Changing an antibody Fv against a glutaredoxin domain

We begin with an antibody Fv, a heavy and a light variable domain, that had no well-defined place on its target. That target was a glutaredoxin domain-containing protein from Bacillota, possibly just one domain of the full protein.

Target sequence: MNKVEIYSSDTCGYCQEAKSFFRENNVEYIEHNISKDMEARKELMKKGYMSVPVIVINEEEIVGFNKEKIASALNL

Starting design: VH: QVQLVQSGAEVKKPGASVKVSCKASGYTSTDTLINWMRQAPGQGLEWMGWIDPADGDTTYADKFQGRVTFTLDTSISTAYMELSRLRSDDTAVYYCARFSLFSPEEQYWGQGTLVTVSS VL: DVVMTQSPLSLPVTLGQPASISCRSSQSLQANPDRILLHWYLQKPGQSPQLLIYLASKRASGVPDRFSGSGSGTDFTLKISRVEAEDVGVYYCMQDIKFPLTFGQGTKLEIK

Modelled complex:
């Protein structure tokens, strides 16, 4: 099973697309919404990022909804 | 219109500290980070770190870790950068800049503060 | 850290002729399909940097359309279709996909 996390915000269209992609492919994920969760915002900044989404798959950090890279990391 | 006004030029001796202020007018939202950059004479731009105005959290570039401190006084919309144990190669123009997290076209730069370190 | 490499570092140009500045990053700046976290600045003599192009290809407010940006992944280009006297200064590319924010070394454009 892949460990999948997404850092997202309320106003992020590609975050919604990424979550839809996960649901359509029956991928379980943990969402860290930086609009609602200050700790999530701090975690994202601690990783060194200033944009959402950031998707973490088995410790690989993927910036943005790079569908091809995400599918490859998930063996889809 | 948002403007960032920085404190005036400073001349310091090696070993001293300098504190540069950056006052915002025309109030910006709290979703920006306040970045500090410097530019040595005839050289390019170097990022020193940022402070998050939402909670005062800071990140410092490795080169400056242990020598630089960013602080805020939100009551007067002013950010501060203090650099300690100055050396002659710290001579530079220091800039503050507010960058929006989600609207990169909205950036505001201060006018720069020349800090000269000489014996 | 993301290393940003510009070329050329010195760019003498005849007035009215085109100019081209290259910027290369040590890793992809592609955040989303339409979001490339690469920005161009012009620093005119005696001034602070001014945002010129954001997200690789979008002109900032008030920037003439003779300026254009292009590129993706790790290779980016700033073009000026017809250089004017007011274009003199140092051009920087900068990435903000990851901290530390890093700038290219700068390209000094001057009229020969």

Every structure here was predicted, and every verdict rests on a computed assessment of the interface rather than a measured affinity. Residues are numbered sequentially along each chain, not by an antibody convention.

1. The first design carried light Q30I + N32I, and it was predicted to bind worse than the start. Two polar amides in CDR-L1 had become branched hydrocarbons. The antibody could not be placed reliably before or after, so we have no contacts to explain the drop. The start remained the working design.

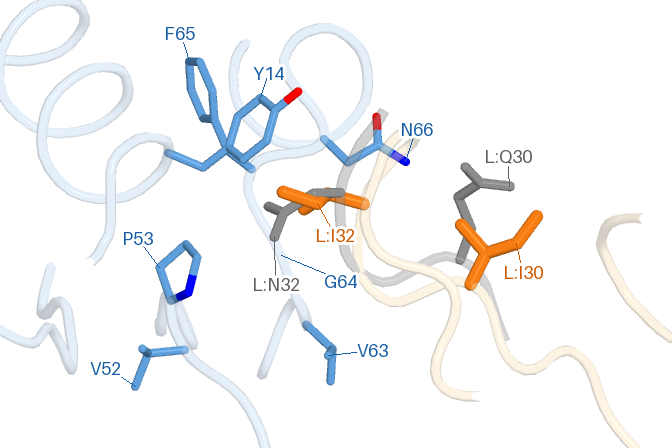
Light Q30I + N32I, with old side chains in gray, new ones in orange, and target residues including Y14, V63 and F65 in blue. In every panel, a dashed line is a polar contact in that particular model; only those that persist from model to model count as bonds in the text.

2. Next came light N32D, and predicted affinity rose sharply. The antibody now took up a definite position, with light D32 lying against target Y14 and G64 and hydrogen bonding to the backbone of target F65. Aspartate has nearly the shape of asparagine, so its negative charge or different hydrogen bonding probably made the difference. This became the working design.

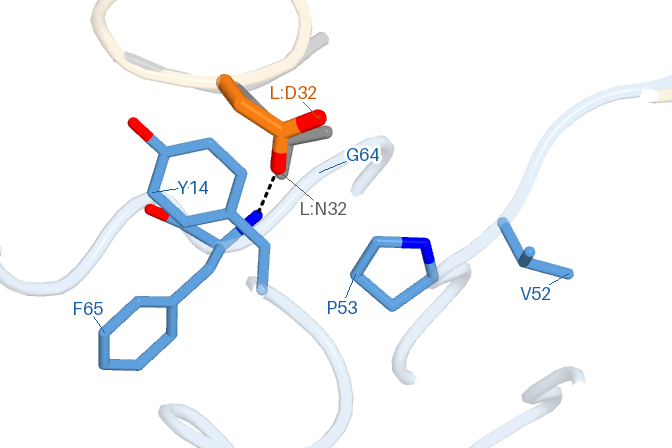
Light N32D beside target Y14, G64 and F65.

3. With light R35Y + F99T, predicted affinity stayed about level. In CDR-L1, the arginine's hydrogen bond to the backbone of target V52 gave way to a tyrosine that only grazed target S51. In CDR-L3, threonine kept the main-chain hydrogen bond to target G48, which needs no particular side chain, but lost the ring's contact with target M50. Heavy L33 picked up that methionine, perhaps compensating. Neither change was kept.

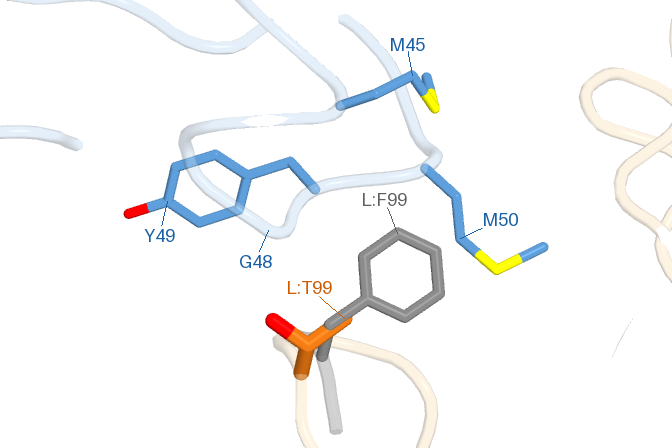
Light F99T near target M45, G48, Y49 and M50.

4. Heavy F99Y + light L101V was predicted to bind far worse. Both original residues, in CDR-H3 and CDR-L3, had only brushed target M50, yet the new design had no reliable placement. Such faint contacts hardly explain the loss. The added hydroxyl or the shorter side chain may have disturbed how the two loops fit together. The working design stood.

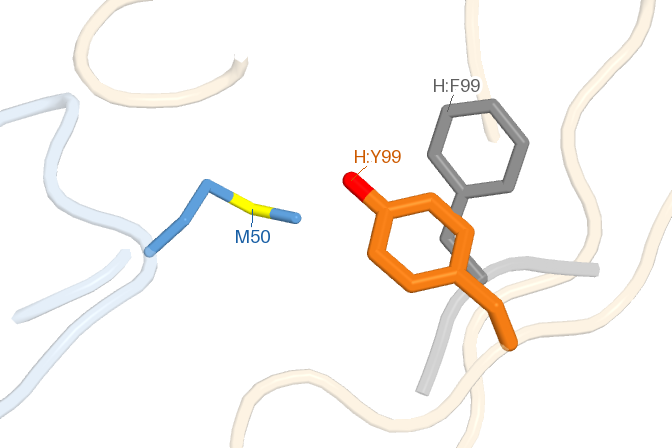
Heavy F99Y with target M50.

5. For light D32G + D34E + I97W, predicted affinity fell steeply. The two CDR-L1 aspartates had rested on target Y14, with light D34 also hydrogen bonding to it, while light I97 in CDR-L3 had met target V63. With a flexible glycine, a longer acid and a bulky indole in their places, the binding position became uncertain. We cannot single out one change, and all three were dropped.

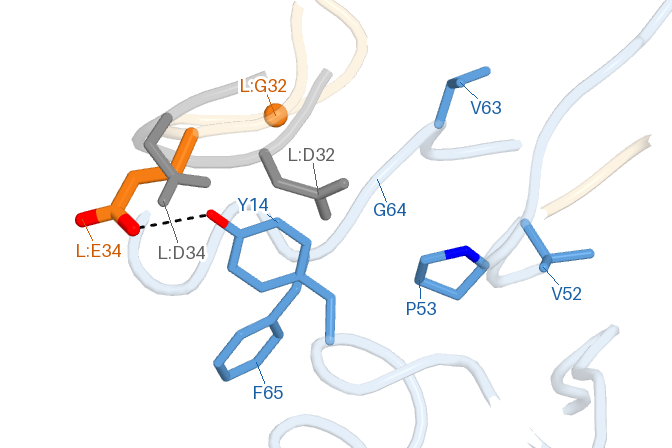
Light D32G + D34E near target Y14, V63, G64 and F65.

6. Light P33W + D34M brought a large fall in predicted affinity. Both CDR-L1 residues had leaned on target Y14, and without them the antibody had no settled position. Proline restrains a loop, and methionine cannot reproduce the aspartate's hydrogen bond, so either change could have undone the fit around the tyrosine. The pair was discarded.

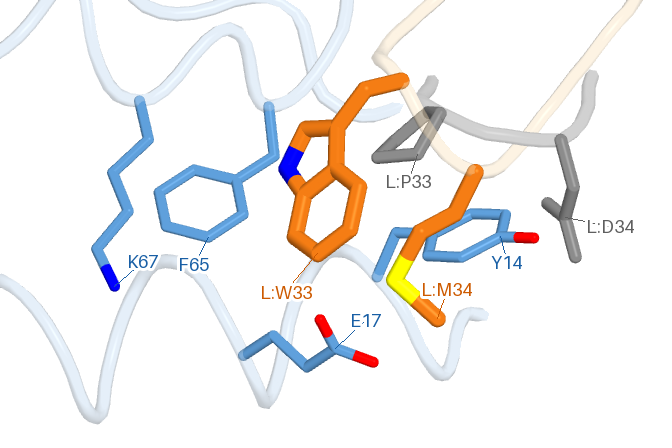
Light P33W + D34M with target Y14, E17, F65 and K67.

7. The design with heavy W50Y + light A31I + light D96S was predicted to bind better. Each position kept its partner: heavy Y50 in CDR-H2 lay on target M45, light I31 in CDR-L1 on target V63, and light S96 in CDR-L3 just reached target M50. Isoleucine offers a valine more nonpolar surface than alanine does, which may have helped, though the credit belongs to the set. Elsewhere, heavy D57 gained contact with target K42, and light D32 lost its hydrogen bond to target F65. All three changes entered the working design.

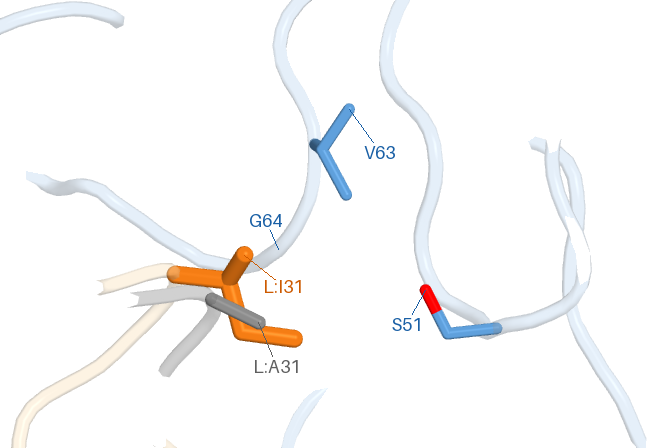
Light A31I beside target S51, V63 and G64.

8. Predicted affinity fell with heavy T30W + light D32W + light F99Y. The CDR-H1 tryptophan added contacts with target K36 and M38, and heavy D52 and D57 formed salt bridges with target K42. On the light chain, however, residue 32 left target Y14 for target N66, residue 99 lost its hold on target G48, and K98 came off target Y49. Light R35 also moved its hydrogen bond from target V52 to S51. The light-chain losses apparently outweighed the gains, and nothing was carried forward.

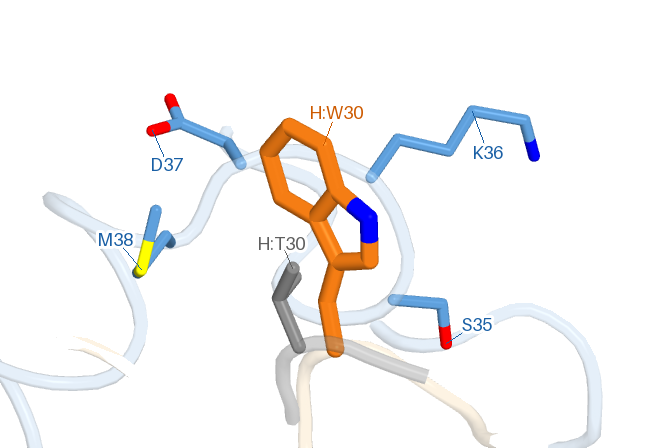
Heavy T30W near target K36 and M38, with the old binder laid onto the new pose.

9. Light I36T raised predicted affinity. This CDR-L1 position had no consistent contact with the target in either form, so the contacts don't tell us why. A smaller, more polar side chain may have suited the shape or exposure of the loop. The threonine joined the working design.

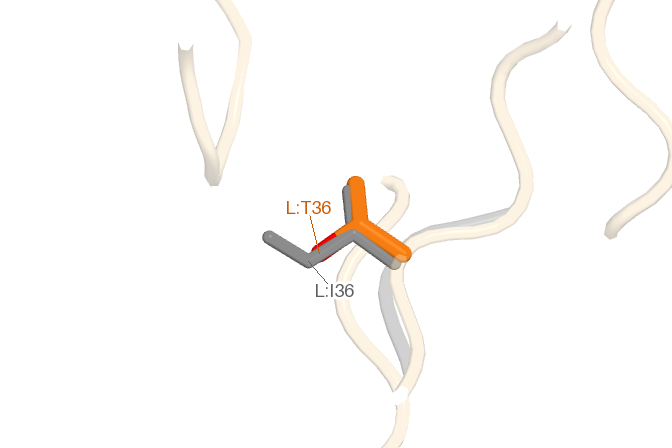
Light I36T, with no target residue close enough to be drawn.

10. Heavy A54E left predicted affinity essentially unchanged. The CDR-H2 alanine had touched target M38, and the longer glutamate reached target R41 as well, while heavy T32 gained a backbone hydrogen bond to that arginine. An acid beside an arginine sounds attractive, but the glutamate formed no salt bridge, and the cost of shedding its water may have offset the extra contact. Alanine stayed.

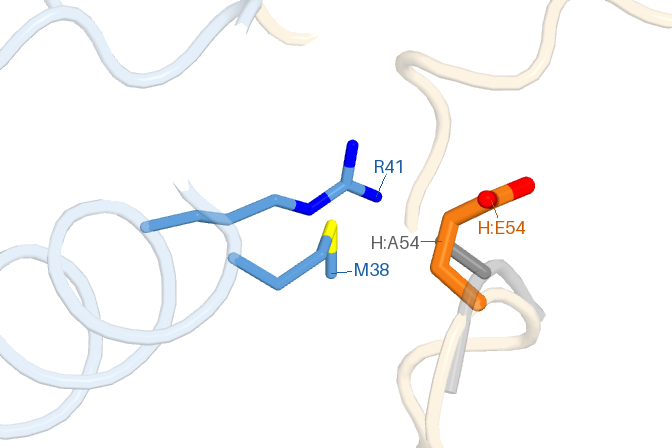
Heavy A54E with target M38 and R41.

11. With heavy F102L + light I97Y, the antibody was predicted to bind better. In CDR-H3, leucine kept the phenylalanine's contact with target I34 and added target V52. In CDR-L3, isoleucine had by now been only skimming target G48, Y49 and V63, whereas tyrosine settled against that valine. A closer fit to these aliphatic side chains is a plausible reason, although we cannot divide the gain between the changes. Both went into the working design.

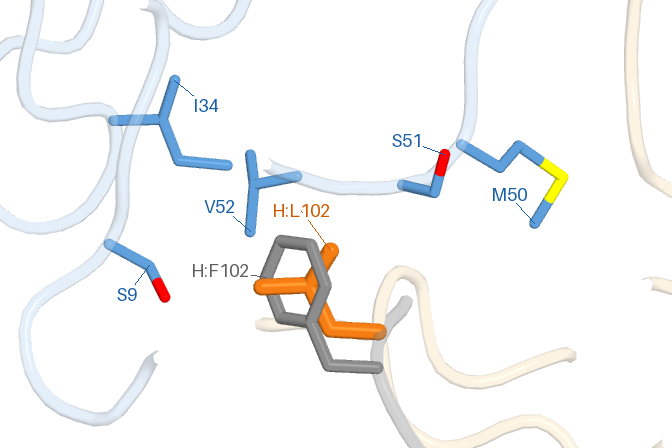
Heavy F102L among target S9, I34, M50 and V52.

12. Light D32S sent predicted affinity sharply down. Serine still touched target Y14, and both it and light I31 gained hydrogen bonds to the backbone of target F65. Meanwhile, light R35 gave up its bond to the backbone of target V52 and lay against target Y14, and light K98 lost target G48. The aspartate's charge may have helped organize the loop in a way the new bonds could not replace. Aspartate was retained.

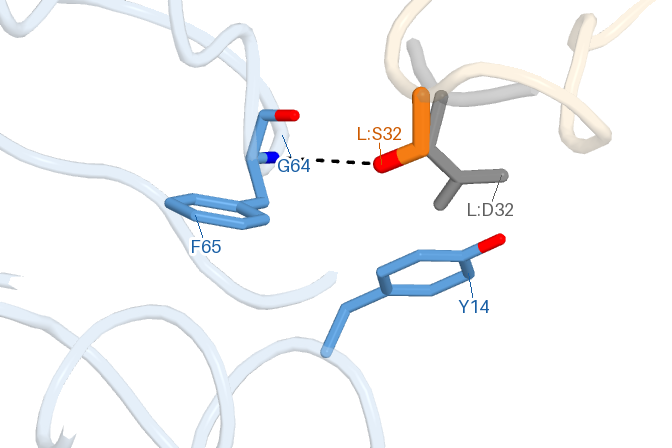
Light D32S beside target Y14, G64 and F65.

13. The design carrying light I31L was predicted to bind much worse. Leucine still met target V63 and added target G64. Heavy L102 reached target S9 and light F99 reached target M45, while light K98 lost target G48. Those shifts do not account for so large a fall. Isoleucine branches closer to the backbone, and that shape may have held CDR-L1 better. The working design kept it.

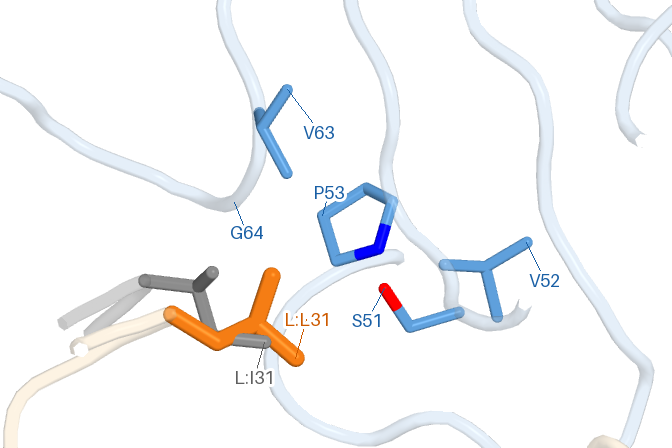
Light I31L near target V52, P53, V63 and G64.

14. After heavy L33Q, predicted affinity was about the same. Glutamine in CDR-H1 lay against target M45 as leucine had, suggesting that this spot tolerated a polar tip. Notice that heavy L102, light F99 and light K98 shifted contacts just as in the previous design, so those shifts alone were unlikely to have caused that fall. The change was not adopted.

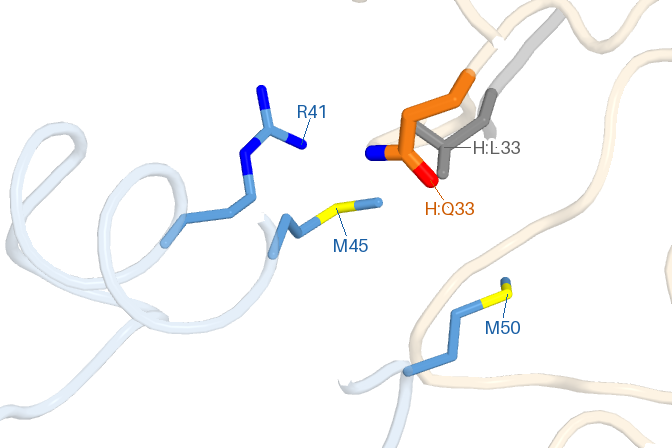
Heavy L33Q with target R41, M45 and M50.

15. With light I31N, predicted affinity fell a long way. Asparagine lost the contact with target V63 and made only glancing ones with target S51, V52, P53 and G64. Light K98 also came away from target G48 and Y49. A polar amide was presumably a poor partner for the valine and, like leucine, it lacked isoleucine's early branch. The working design stayed as it was.

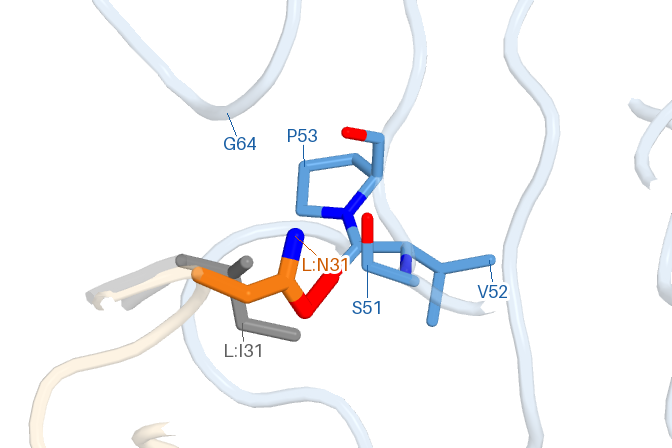
Light I31N near target S51, V52, P53 and G64, with the old binder laid onto the new pose.

The best design overall was therefore the eleventh, carrying heavy W50Y + F102L and light A31I + N32D + I36T + D96S + I97Y. It had a confidently modelled interface and was predicted to bind far better than the start.

Final design: VH: QVQLVQSGAEVKKPGASVKVSCKASGYTSTDTLINWMRQAPGQGLEWMGYIDPADGDTTYADKFQGRVTFTLDTSISTAYMELSRLRSDDTAVYYCARFSLLSPEEQYWGQGTLVTVSS VL: DVVMTQSPLSLPVTLGQPASISCRSSQSLQIDPDRTLLHWYLQKPGQSPQLLIYLASKRASGVPDRFSGSGSGTDFTLKISRVEAEDVGVYYCMQSYKFPLTFGQGTKLEIK

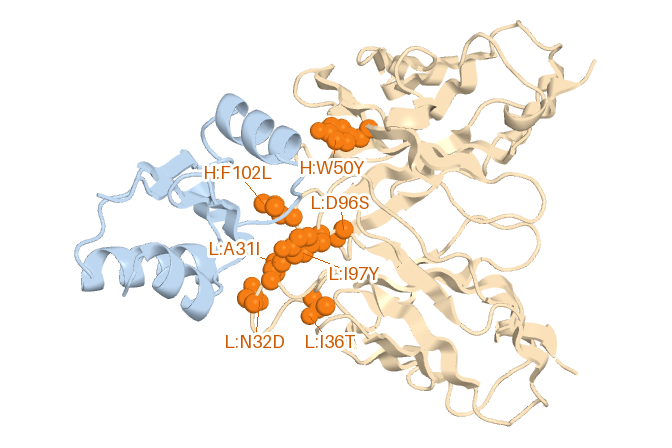
The whole final complex, with the target in pale blue, the binder in pale orange, and side chains that differ from the start as orange spheres.

So what does this target want? The clearest predicted preferences lay in CDR-L1: isoleucine at light 31 against target V63, and aspartate at light 32 against target Y14. Light P33 and D34 completed the fit around that tyrosine, and threonine was favored over isoleucine at light 36, away from direct contact.

The predictions also favored, as parts of combined changes, leucine at heavy 102 against target I34 and V52, tyrosine at light 97 against target V63, and tyrosine at heavy 50 against target M45. Heavy L101 covered target R41, M45 and M50, and heavy D52 and D55 formed salt bridges with target R41 and K42, though those three binder residues were never varied. Light K98 and F99 held the target loop from G48 to M50.

The predictions argued against serine at light 32, leucine or asparagine at light 31, and combined changes that remodelled the residues around target Y14 or altered heavy F99 and light L101 together. Extra contacts alone were a poor guide, since several designs gained them and were predicted to bind no better, or much worse.